Questions on a Nanobody Against a Beggiatoa alba Phosphatase

Target, serine/threonine protein phosphatase from Beggiatoa alba (possibly one domain of it): MYYAIATDSSNIENQDRACVIQRNAETLIIGLADGAGGCSGGAQAAQFVIDAVQQITNEHPSIFLQRLDQQIAQDKTAGETTAIVLQIHKNQLIGASVGDSATWLINGNEVYDLTQQQQRKPLLGSGNATLTAFNHQLTTGFLLIASDGLVKYLSVDTIVKQPIPL
Starting nanobody, numbered sequentially along the chain: QVQLVESGGGLVQAGGSLRLSCAASGSPVSLYSMGWYRQAPGKQREVVATSSISGSTNYADSVKGRFTISRDNDKNTVDLQMNNLKPEDTADYYCRAKTTTRLGIEFFYWGQGTQVTVSS

Folding the sequences together gives this model.
């Protein structure tokens, strides 16, 4: 089974941040944050997410992001960001998200949007973000994680493909 | 993708020395920014030393002058020489490889760690 991450690296003020963390032989963590535009600290908020994901423990990503929302909100210089955090342990995916970035599982002719129930706003850093938790048992297929909605990235300008160690 | 295995940890008396080694497989260390990190019980993992792809090194203030990071591209290893060890250096030590794609996506690969205990 494989995954790919698609971000918008062509922005003048690149506010997308993504990381992949091979924590150990059985645990993979994926973070994607797309900073909110404007004159605020959107890129700073996105970077705060990616730095914090490196310290995530055994807690569910939704609990992690709820706590992080409050931490970013207390920093008056930081802005807001979308967020997706996935933790894959063996074949079990757990995750949480807010915003308009997406996680799709593609298996043959079936497409399953793991982020379908997510809320676009309030974003992470608002202090009132509505995180949506999800889980899935991985079997076969392809996992796609993309900022700004997947239709834009189906033209494949910014896709990175990597194997998931199972 | 790179796999990392740390070795060389153990029990050492204060003022002593240890050399940690990070053996990499599956990919050359020359393709990565390499680093040594440590985590004491109940604390967050912190940077100890880094070596960039270009060979620039950086050290935490608490270890400057005592610790030295080095690469051996022929053996595919990254070592941490630790001298004048102190009880506060007691921690699990982890090797990390980092690479960034041309699209700005950061990839992090961790070893499983090696324990260092410095007795007084």
């Amino acid at each position: 089974m494989y995954y790919a991450i698609a971000t918008d690296s062509s922005n003048i003020e690149n506010q997308d941040r993504a990381c992949v963390i091979q924590r150990n032989a059985e645990t993979l963590i994926i973070g994607l944050a797309d900073g909110a535009g404007g004159c605020s600290g959107g890129a700073q908020a996105a970077q705060f997410v990616i730095d914090a994901v490196q310290q995530i423990t055994n807690e569910h990503p939704s609990i992690f992001l709820q706590r992080l929302d409050q931490q970013i909100a207390q920093d008056k210089t930081a802005g807001e960001t979308t967020a997706i955090v996935l933790q894959i342990h063996k074949n079990q995916l757990i995750g949480a998200s807010v915003g308009d970035s997406a996680t799709w599982l593609i298996n043959g002719n079936e497409v399953y949007d793991l982020t379908q129930q997510q809320q676009r706003k309030p974003l992470l850093g608002s202090g009132n973000a509505t995180l949506t938790a999800f889980n899935h048992q991985l079997t076969t297929g392809f996992l796609l994680i993309a900022s700004d909605g997947l239709v834009k990235y189906l033209s494949v300008d910014t896709i990175v493909k990597q194997p998931i160690p199972l | 993708q790179v796999q990392l295995v740390e070795s060389g940890g153990g029990l050492v008396q204060a003022g002593g020395s240890l050399r940690l080694s990070c053996a990499a497989s599956g990919s050359p260390v020359s393709l990565y920014s390499m680093g040594w990190y440590r985590q004491a019980p109940g604390k967050q993992r912190e940077v100890v030393a880094t070596s960039s792809i270009s060979g620039s090194t950086n050290y935490a203030d608490s270890v400057k002058g005592r610790f030295t990071i080095s690469r051996d591209n022929d053996k595919n290893t990254v070592d941490l020489q630790m001298n004048n060890l102190k009880p506060e250096d007691t921690a699990d030590y982890y090797c990390r490889a980092k690479t960034t794609t041309r699209l700005g996506i950061e990839f992090f690969y961790w070893g499983q760690g090696t324990q260092v205990t410095v007795s007084s």
Every structure and every binding outcome here is a computer estimate; none has been measured.

1. Take the starting design as the baseline. Does the Thr99Arg + Glu106Val candidate bind the target more tightly or more loosely than it does? Prediction: much more loosely, so the baseline stays. Both positions lie in the binder's third loop. Thr99 has no lasting contact with the target, while Glu106 pairs backbone to backbone with the target's Ala18 and Val20. The model cannot place either new side chain reliably, so the contacts do not explain the size of the loss, and the two mutations cannot be told apart.

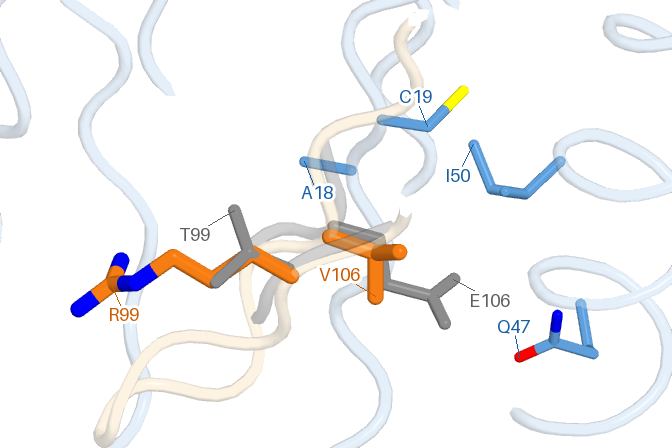
Thr99Arg + Glu106Val, laid onto the earlier design's pose, with the old side chains in gray, the new in orange and target residues Ala18, Cys19, Gln47 and Ile50 in blue. These views use one predicted model apiece and draw its polar contacts as dashes; the text follows the consensus of the predictions, so the two can differ.

2. Which better describes the Thr101Trp + Leu103Gln + Gly104Ile candidate: a stronger binder than the baseline, or a weaker one? Prediction: a much weaker one, and the baseline is kept. In the third loop, Thr101 rests against the target's Val160, Leu103 lies against Thr158, and Gly104 just grazes Ala18. The variant's own contacts are too uncertain to read. One plausible cost is at 103, where polar Gln replaces a greasy side chain, but three mutations arrive together and none can be blamed alone.

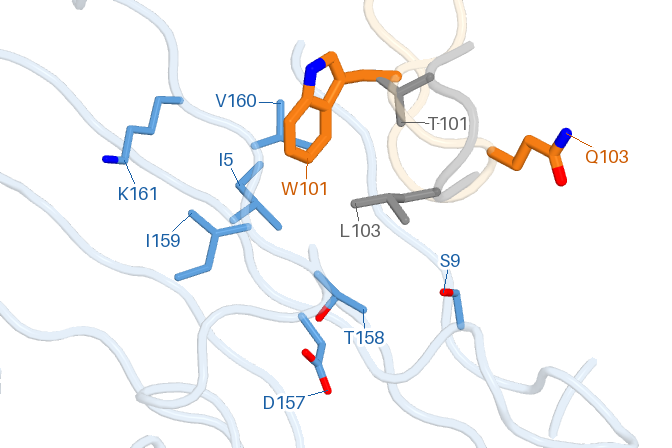
Thr101Trp + Leu103Gln, laid onto the earlier design's pose, near target residues Ser9, Thr158 and Val160.

3. How would you describe the impact of Arg96Gln + Leu103Trp + Phe107Arg on binding? Prediction: negative, so the baseline does not change. All three sit in the third loop. Arg96 makes only a glancing contact with the target's Gln54, Leu103 leans on Thr158, and Phe107 covers Val20, Val160 and Gln162. The new contacts cannot be modelled with confidence. A likely contributor is Phe107Arg, since a charged side chain is a poor substitute for an aromatic ring beside two valines, though the other mutations may share the damage.

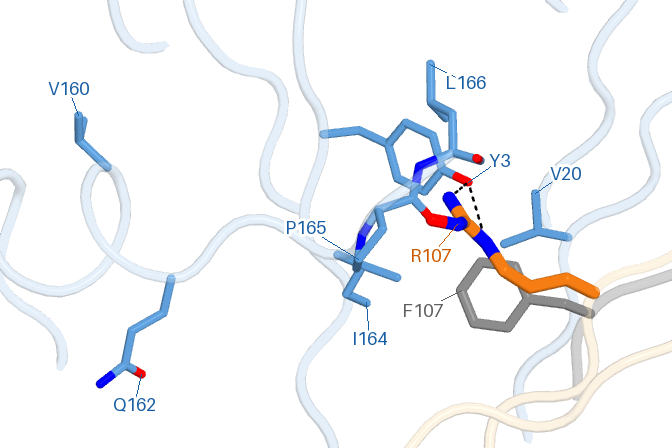
Phe107Arg near target residues Val20, Val160 and Gln162.

4. Does Phe107Val + Phe108Leu + Tyr109Ser raise, lower or preserve binding to the target? Prediction: it lowers it, and the baseline remains. These are three neighbors in the third loop. Phe107 covers the target's Val20, Val160 and Gln162; Phe108 sits against Cys19, Ile21 and Gln54 while its backbone bonds with the backbone of Val20 and Gln22; Tyr109 lies over Gln22. The replacements have no dependable pose. Small, polar Ser probably gives up much of the surface that Tyr109 offers Gln22, but the trio does not show how the loss is divided.

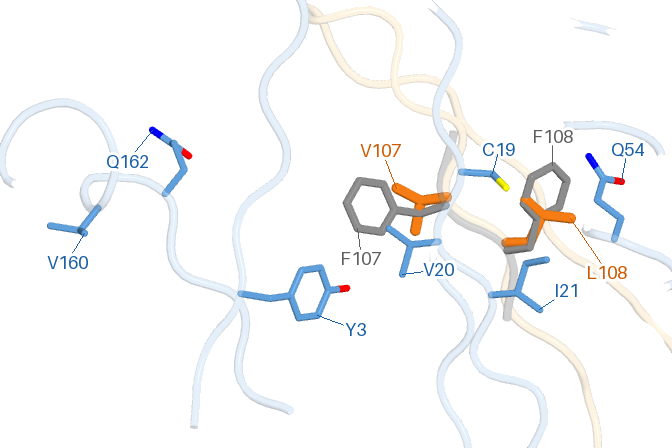
Phe107Val + Phe108Leu near target residues Val20, Ile21, Gln54 and Val160.

5. Now leave the third loop. Does the Pro28Ser + Asn58Lys candidate bind more tightly or more loosely than the baseline? Prediction: neither; it binds about as well, and the baseline is not replaced. Pro28 belongs to the binder's first loop and Asn58 to its second. Neither holds a lasting contact with the target before the change, and neither Ser28 nor Lys58 gains one after it. The likely reason is simply that both side chains sit away from the contact surface, where even an added positive charge has little to act on.

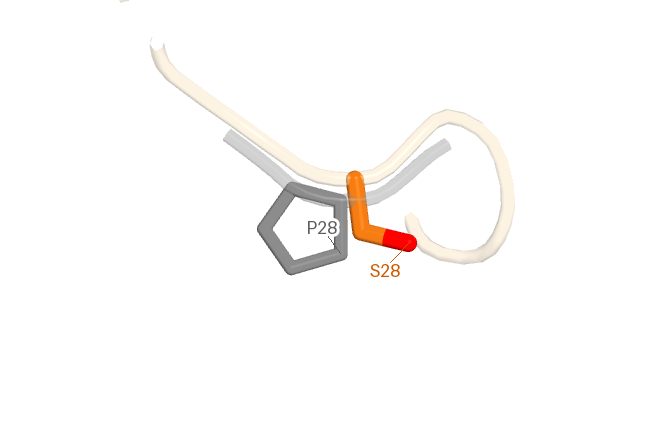
Pro28Ser, with no target residue close enough to be drawn.

6. Is the Ile105Met + Glu106Ile candidate a stronger binder than the baseline, or a weaker one? Prediction: a weaker one, so the baseline carries on. Ile105, in the third loop, nestles against the target's Ile5, Ala18 and Val160. Its neighbor Glu106 contributes backbone bonds to Ala18 and Val20. The model gives no trustworthy placement for the new pair. Met is greasy too, but longer and more flexible, so it may fill the space beside Ile5 and Ala18 less well; the part played by Ile106 remains unknown.

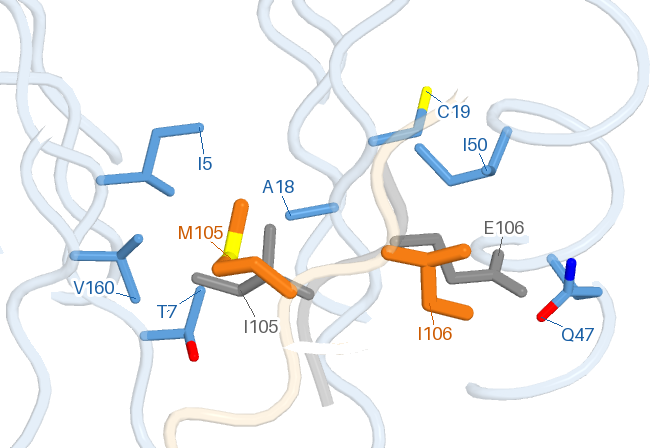
Ile105Met + Glu106Ile, laid onto the earlier design's pose, near target residues Ile5, Ala18, Cys19 and Val160.

7. What is the impact of Phe107Tyr + Phe108Ile on binding? Prediction: positive, and this candidate becomes the new baseline. Tyr107 still covers the target's Val20 but lets go of Val160 and Gln162. Ile108 keeps its backbone bonds with Val20 and Gln22 and its contact with Ile21 and Gln54, while losing Cys19. Glu106 now reaches Cys19, though it also comes near Asp51, which carries the same charge. Perhaps a compact, greasy Ile suits the spot beside Ile21 better than a bulky ring, but the two mutations are not separated.

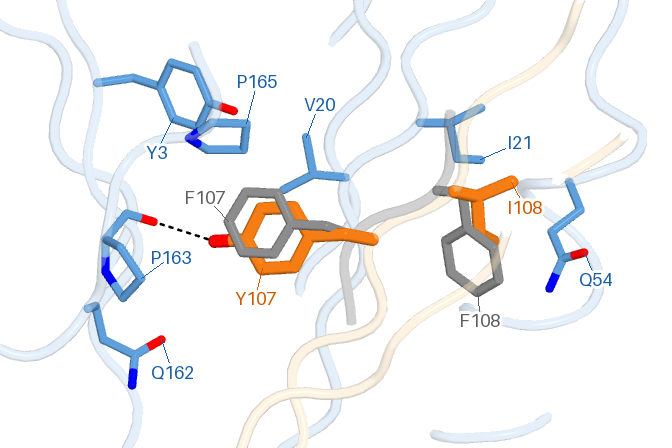
Phe107Tyr + Phe108Ile near target residues Val20, Ile21 and Gln54.

8. On this new baseline, does Pro28Ser + Thr99Arg + Glu106Val raise, lower or preserve binding? Prediction: it lowers it greatly, and the baseline holds. Pro28 and Thr99 have no lasting contact with the target. Glu106 has several: backbone bonds with Ala18 and Val20, contact with Cys19, a hydrogen bond to Gln47, and an awkward closeness to Asp51. The variant's pose is unreliable. Val cannot replace the side-chain bond to Gln47, yet it also removes the clash of charges, so the contacts leave the large loss unexplained.

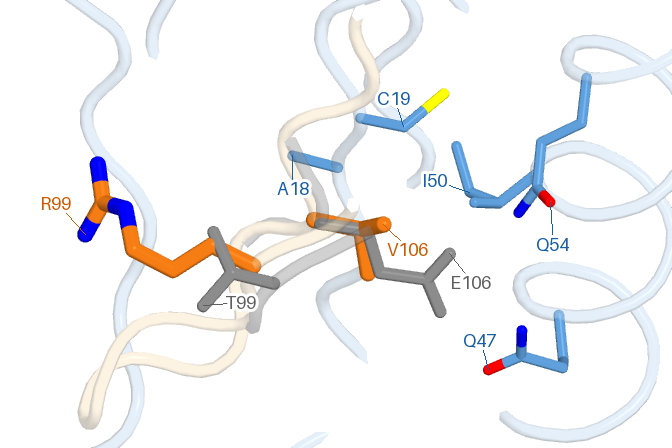
Thr99Arg + Glu106Val near target residues Ala18, Cys19, Gln47 and Ile50.

9. Would the Leu103Asn + Gly104Asp + Glu106Tyr candidate hold the target more tightly or more loosely than the baseline? Prediction: more loosely, so the baseline is unchanged. Leu103, which rests on the target's Ser9, becomes an Asn that only grazes Thr7 and Ser9. Asp104 gains a salt bridge with Arg17 and a backbone bond with Ala18. Tyr106 keeps the backbone bonds and Cys19, adds Ile50, and loses the bond to Gln47. On paper the gains look generous, and the contacts do not say why they fail to pay.

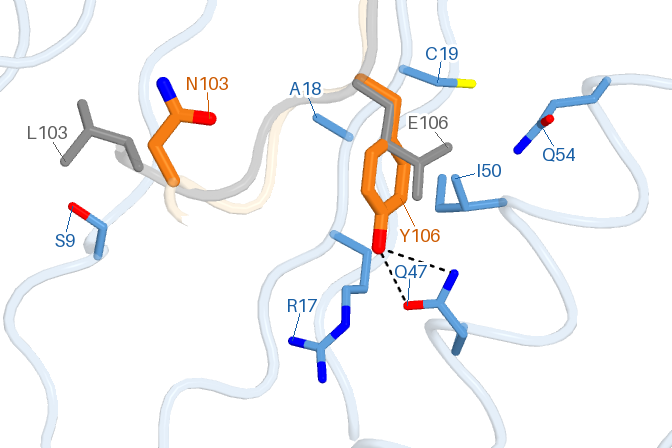
Leu103Asn + Glu106Tyr near target residues Ser9, Cys19, Gln47 and Ile50.

10. Thr99Arg + Glu106Val returns, now without Pro28Ser. Is this candidate a stronger binder than the baseline, or a weaker one? Prediction: a much weaker one, and the baseline stays in place. This time the pose can be read. Val106 keeps its backbone bonds with the target's Ala18 and Val20 and its contact with Cys19; it loses the bond to Gln47 and the nearness to Asp51. Arg99 finds no lasting partner, just as Thr99 had none. So much survives that the contacts cannot account for so large a drop.

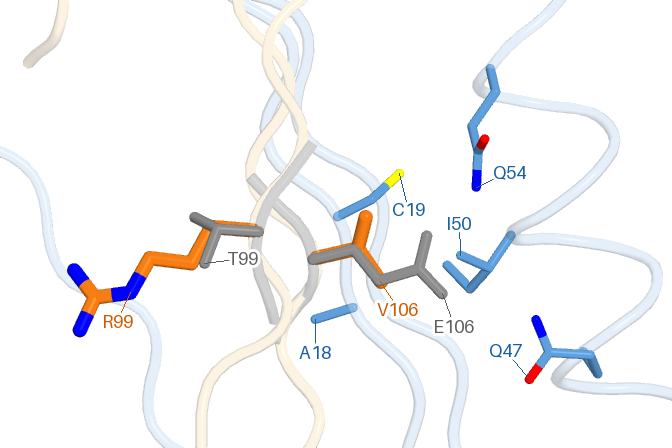
Thr99Arg + Glu106Val on the newer baseline, near target residues Ala18, Cys19, Gln47 and Ile50.

11. How does Ser30Thr + Ser54Glu + Glu106Pro affect binding? Prediction: very negatively, so the baseline survives. Ser30 in the first loop and Ser54 in the second have no lasting contact with the target. Glu106 is the one engaged, through its backbone to Ala18 and Val20 and through its side chain to Cys19 and Gln47. The new contacts are not reliably modelled. Proline's backbone has less capacity for hydrogen bonding than that of other residues, so it may disturb the pairing here, although the other two mutations are not cleared.

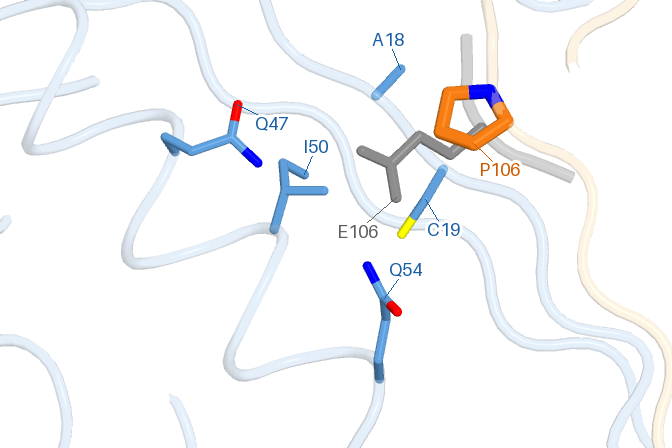
Glu106Pro near target residues Ala18, Cys19, Gln47 and Ile50.

12. Does Gly104Ala + Tyr107Pro + Ile108Leu raise, lower or preserve binding? Prediction: it lowers it by a wide margin, and the baseline is retained. Gly104 brushes the target's Ala18, Tyr107 covers Val20, and Ile108 combines backbone bonds to Val20 and Gln22 with contact to Ile21 and Gln54. None of the replacements has a dependable position. Pro107 lacks the aromatic ring that lies on Val20, which may be part of the cost, but the blame cannot be assigned within the trio.

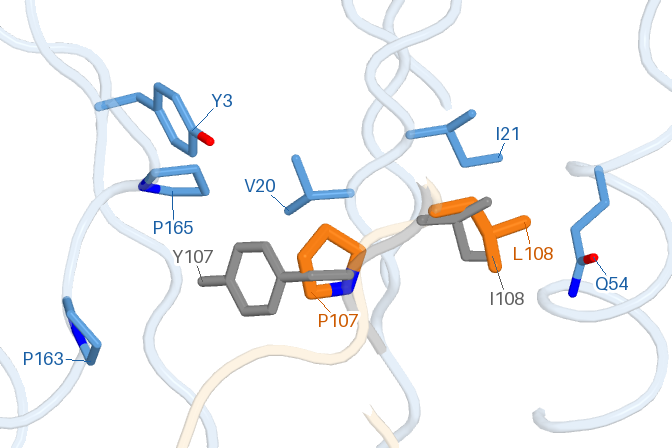
Tyr107Pro + Ile108Leu, laid onto the earlier design's pose, near target residues Val20, Ile21 and Gln54.

13. Does the Gly104Asn + Glu106Arg + Tyr109Asn candidate bind more tightly or more loosely than the baseline? Prediction: far more loosely, and the baseline stands. Arg106 would bring a positive charge toward the target's Asp51, where Glu106 brings an unfavorable negative one, so charge alone might have suggested a gain. The modelled pose is too uncertain to show whether they meet. Tyr109, meanwhile, lies over Gln22, and the smaller, non-aromatic Asn probably covers it less well. Again, the mutations are not separated.

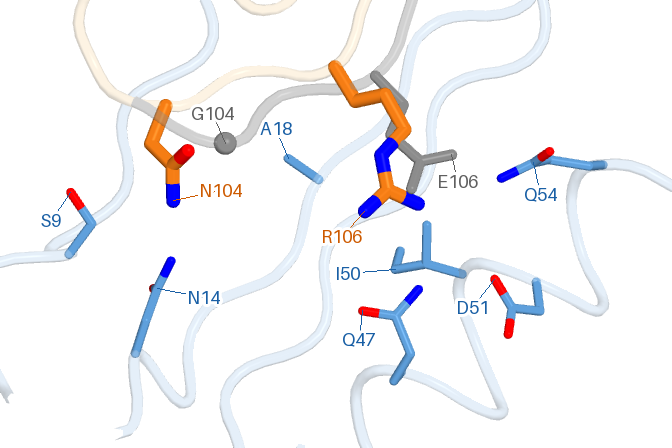
Gly104Asn + Glu106Arg near target residues Ala18, Gln47 and Asp51.

14. Which describes the Ser30Thr + Glu106Val candidate: stronger than the baseline, or weaker? Prediction: weaker, so the baseline is not displaced. Position 30, in the first loop, has no lasting contact with the target as Ser or as Thr. Val106 retains the backbone bonds with Ala18 and Val20 and the contact with Cys19, and gives up Gln47 along with the strain near Asp51. Losing the bond to Gln47 may matter, but the contacts do not settle it.

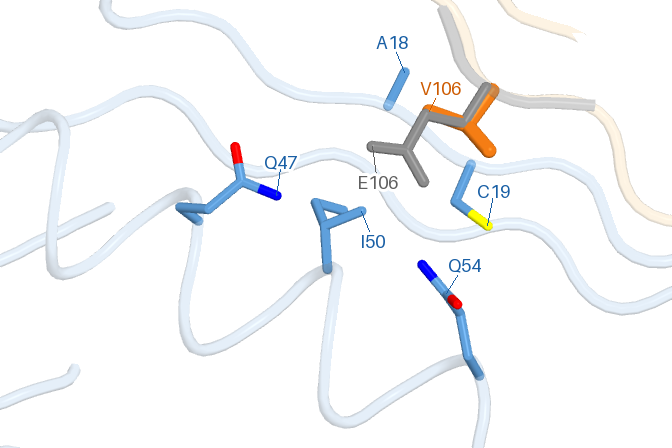
Glu106Val near target residues Ala18, Cys19, Gln47 and Ile50.

15. What is the impact of Val29Ile + Thr101Asp + Glu106Val on binding? Prediction: positive, and this candidate becomes the baseline. Val106 shows the same contacts as in the previous candidate: backbone bonds with the target's Ala18 and Val20, and Cys19 beside it. Ile29 in the first loop and Asp101 in the third have no lasting contact with the target. The whole pose shifts, however. The company Val106 keeps seems to matter, but the contacts do not reveal which partner helps, or how.

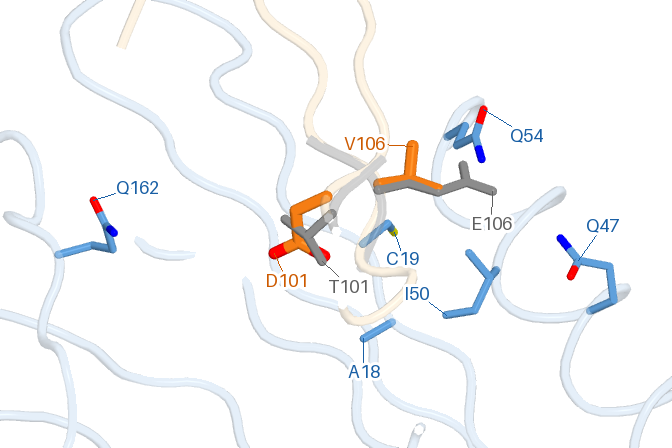
Thr101Asp + Glu106Val near target residues Ala18, Cys19, Gln47 and Gln162.

The last candidate is the overall best, predicted to bind far better than the starting design, with moderate confidence in its modelled interface: QVQLVESGGGLVQAGGSLRLSCAASGSPISLYSMGWYRQAPGKQREVVATSSISGSTNYADSVKGRFTISRDNDKNTVDLQMNNLKPEDTADYYCRAKTTDRLGIVYIYWGQGTQVTVSS

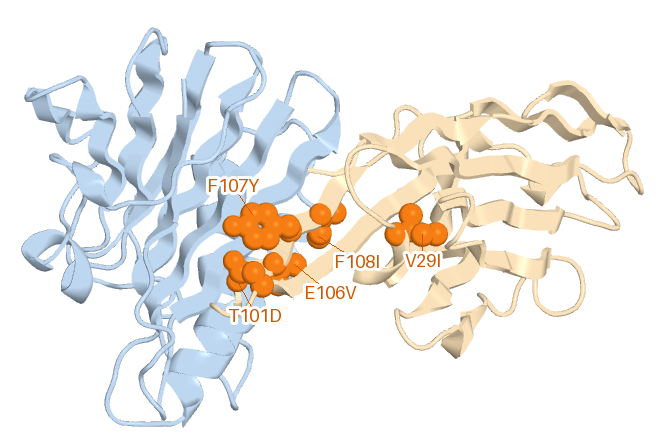
The whole final complex, with the target in pale blue, the binder in pale orange and the side chains that differ from the start as orange spheres.

So what does this target want from a binder? The predictions favor a third loop that runs along the target's stretch from Ala18 to Arg23, with backbone bonds from positions 106, 108 and 110. Around them, they favor greasy Ile105 against Ile5 and Ala18, Tyr107 on Val20, compact Ile108 by Ile21 and Gln54, and Tyr109 over Gln22. Trp110 also touches Arg23, and Gln1 meets Pro163.

At 106, Val serves in the best design, beside Cys19 and free of Glu's closeness to Asp51, yet it also appears in losing sets, so it is no remedy by itself. Pro there is best avoided. Arg or Pro at 107, and Ser or Asn at 109, appear only in weaker candidates, as does every replacement tried at 103, 104 and 105. Arg99 deserves suspicion: it features only in large losses, though always alongside Val106. All these cautions come from combined mutations, so they are leads to test one at a time. Pro28Ser and Asn58Lys, away from the interface, make little predicted difference together.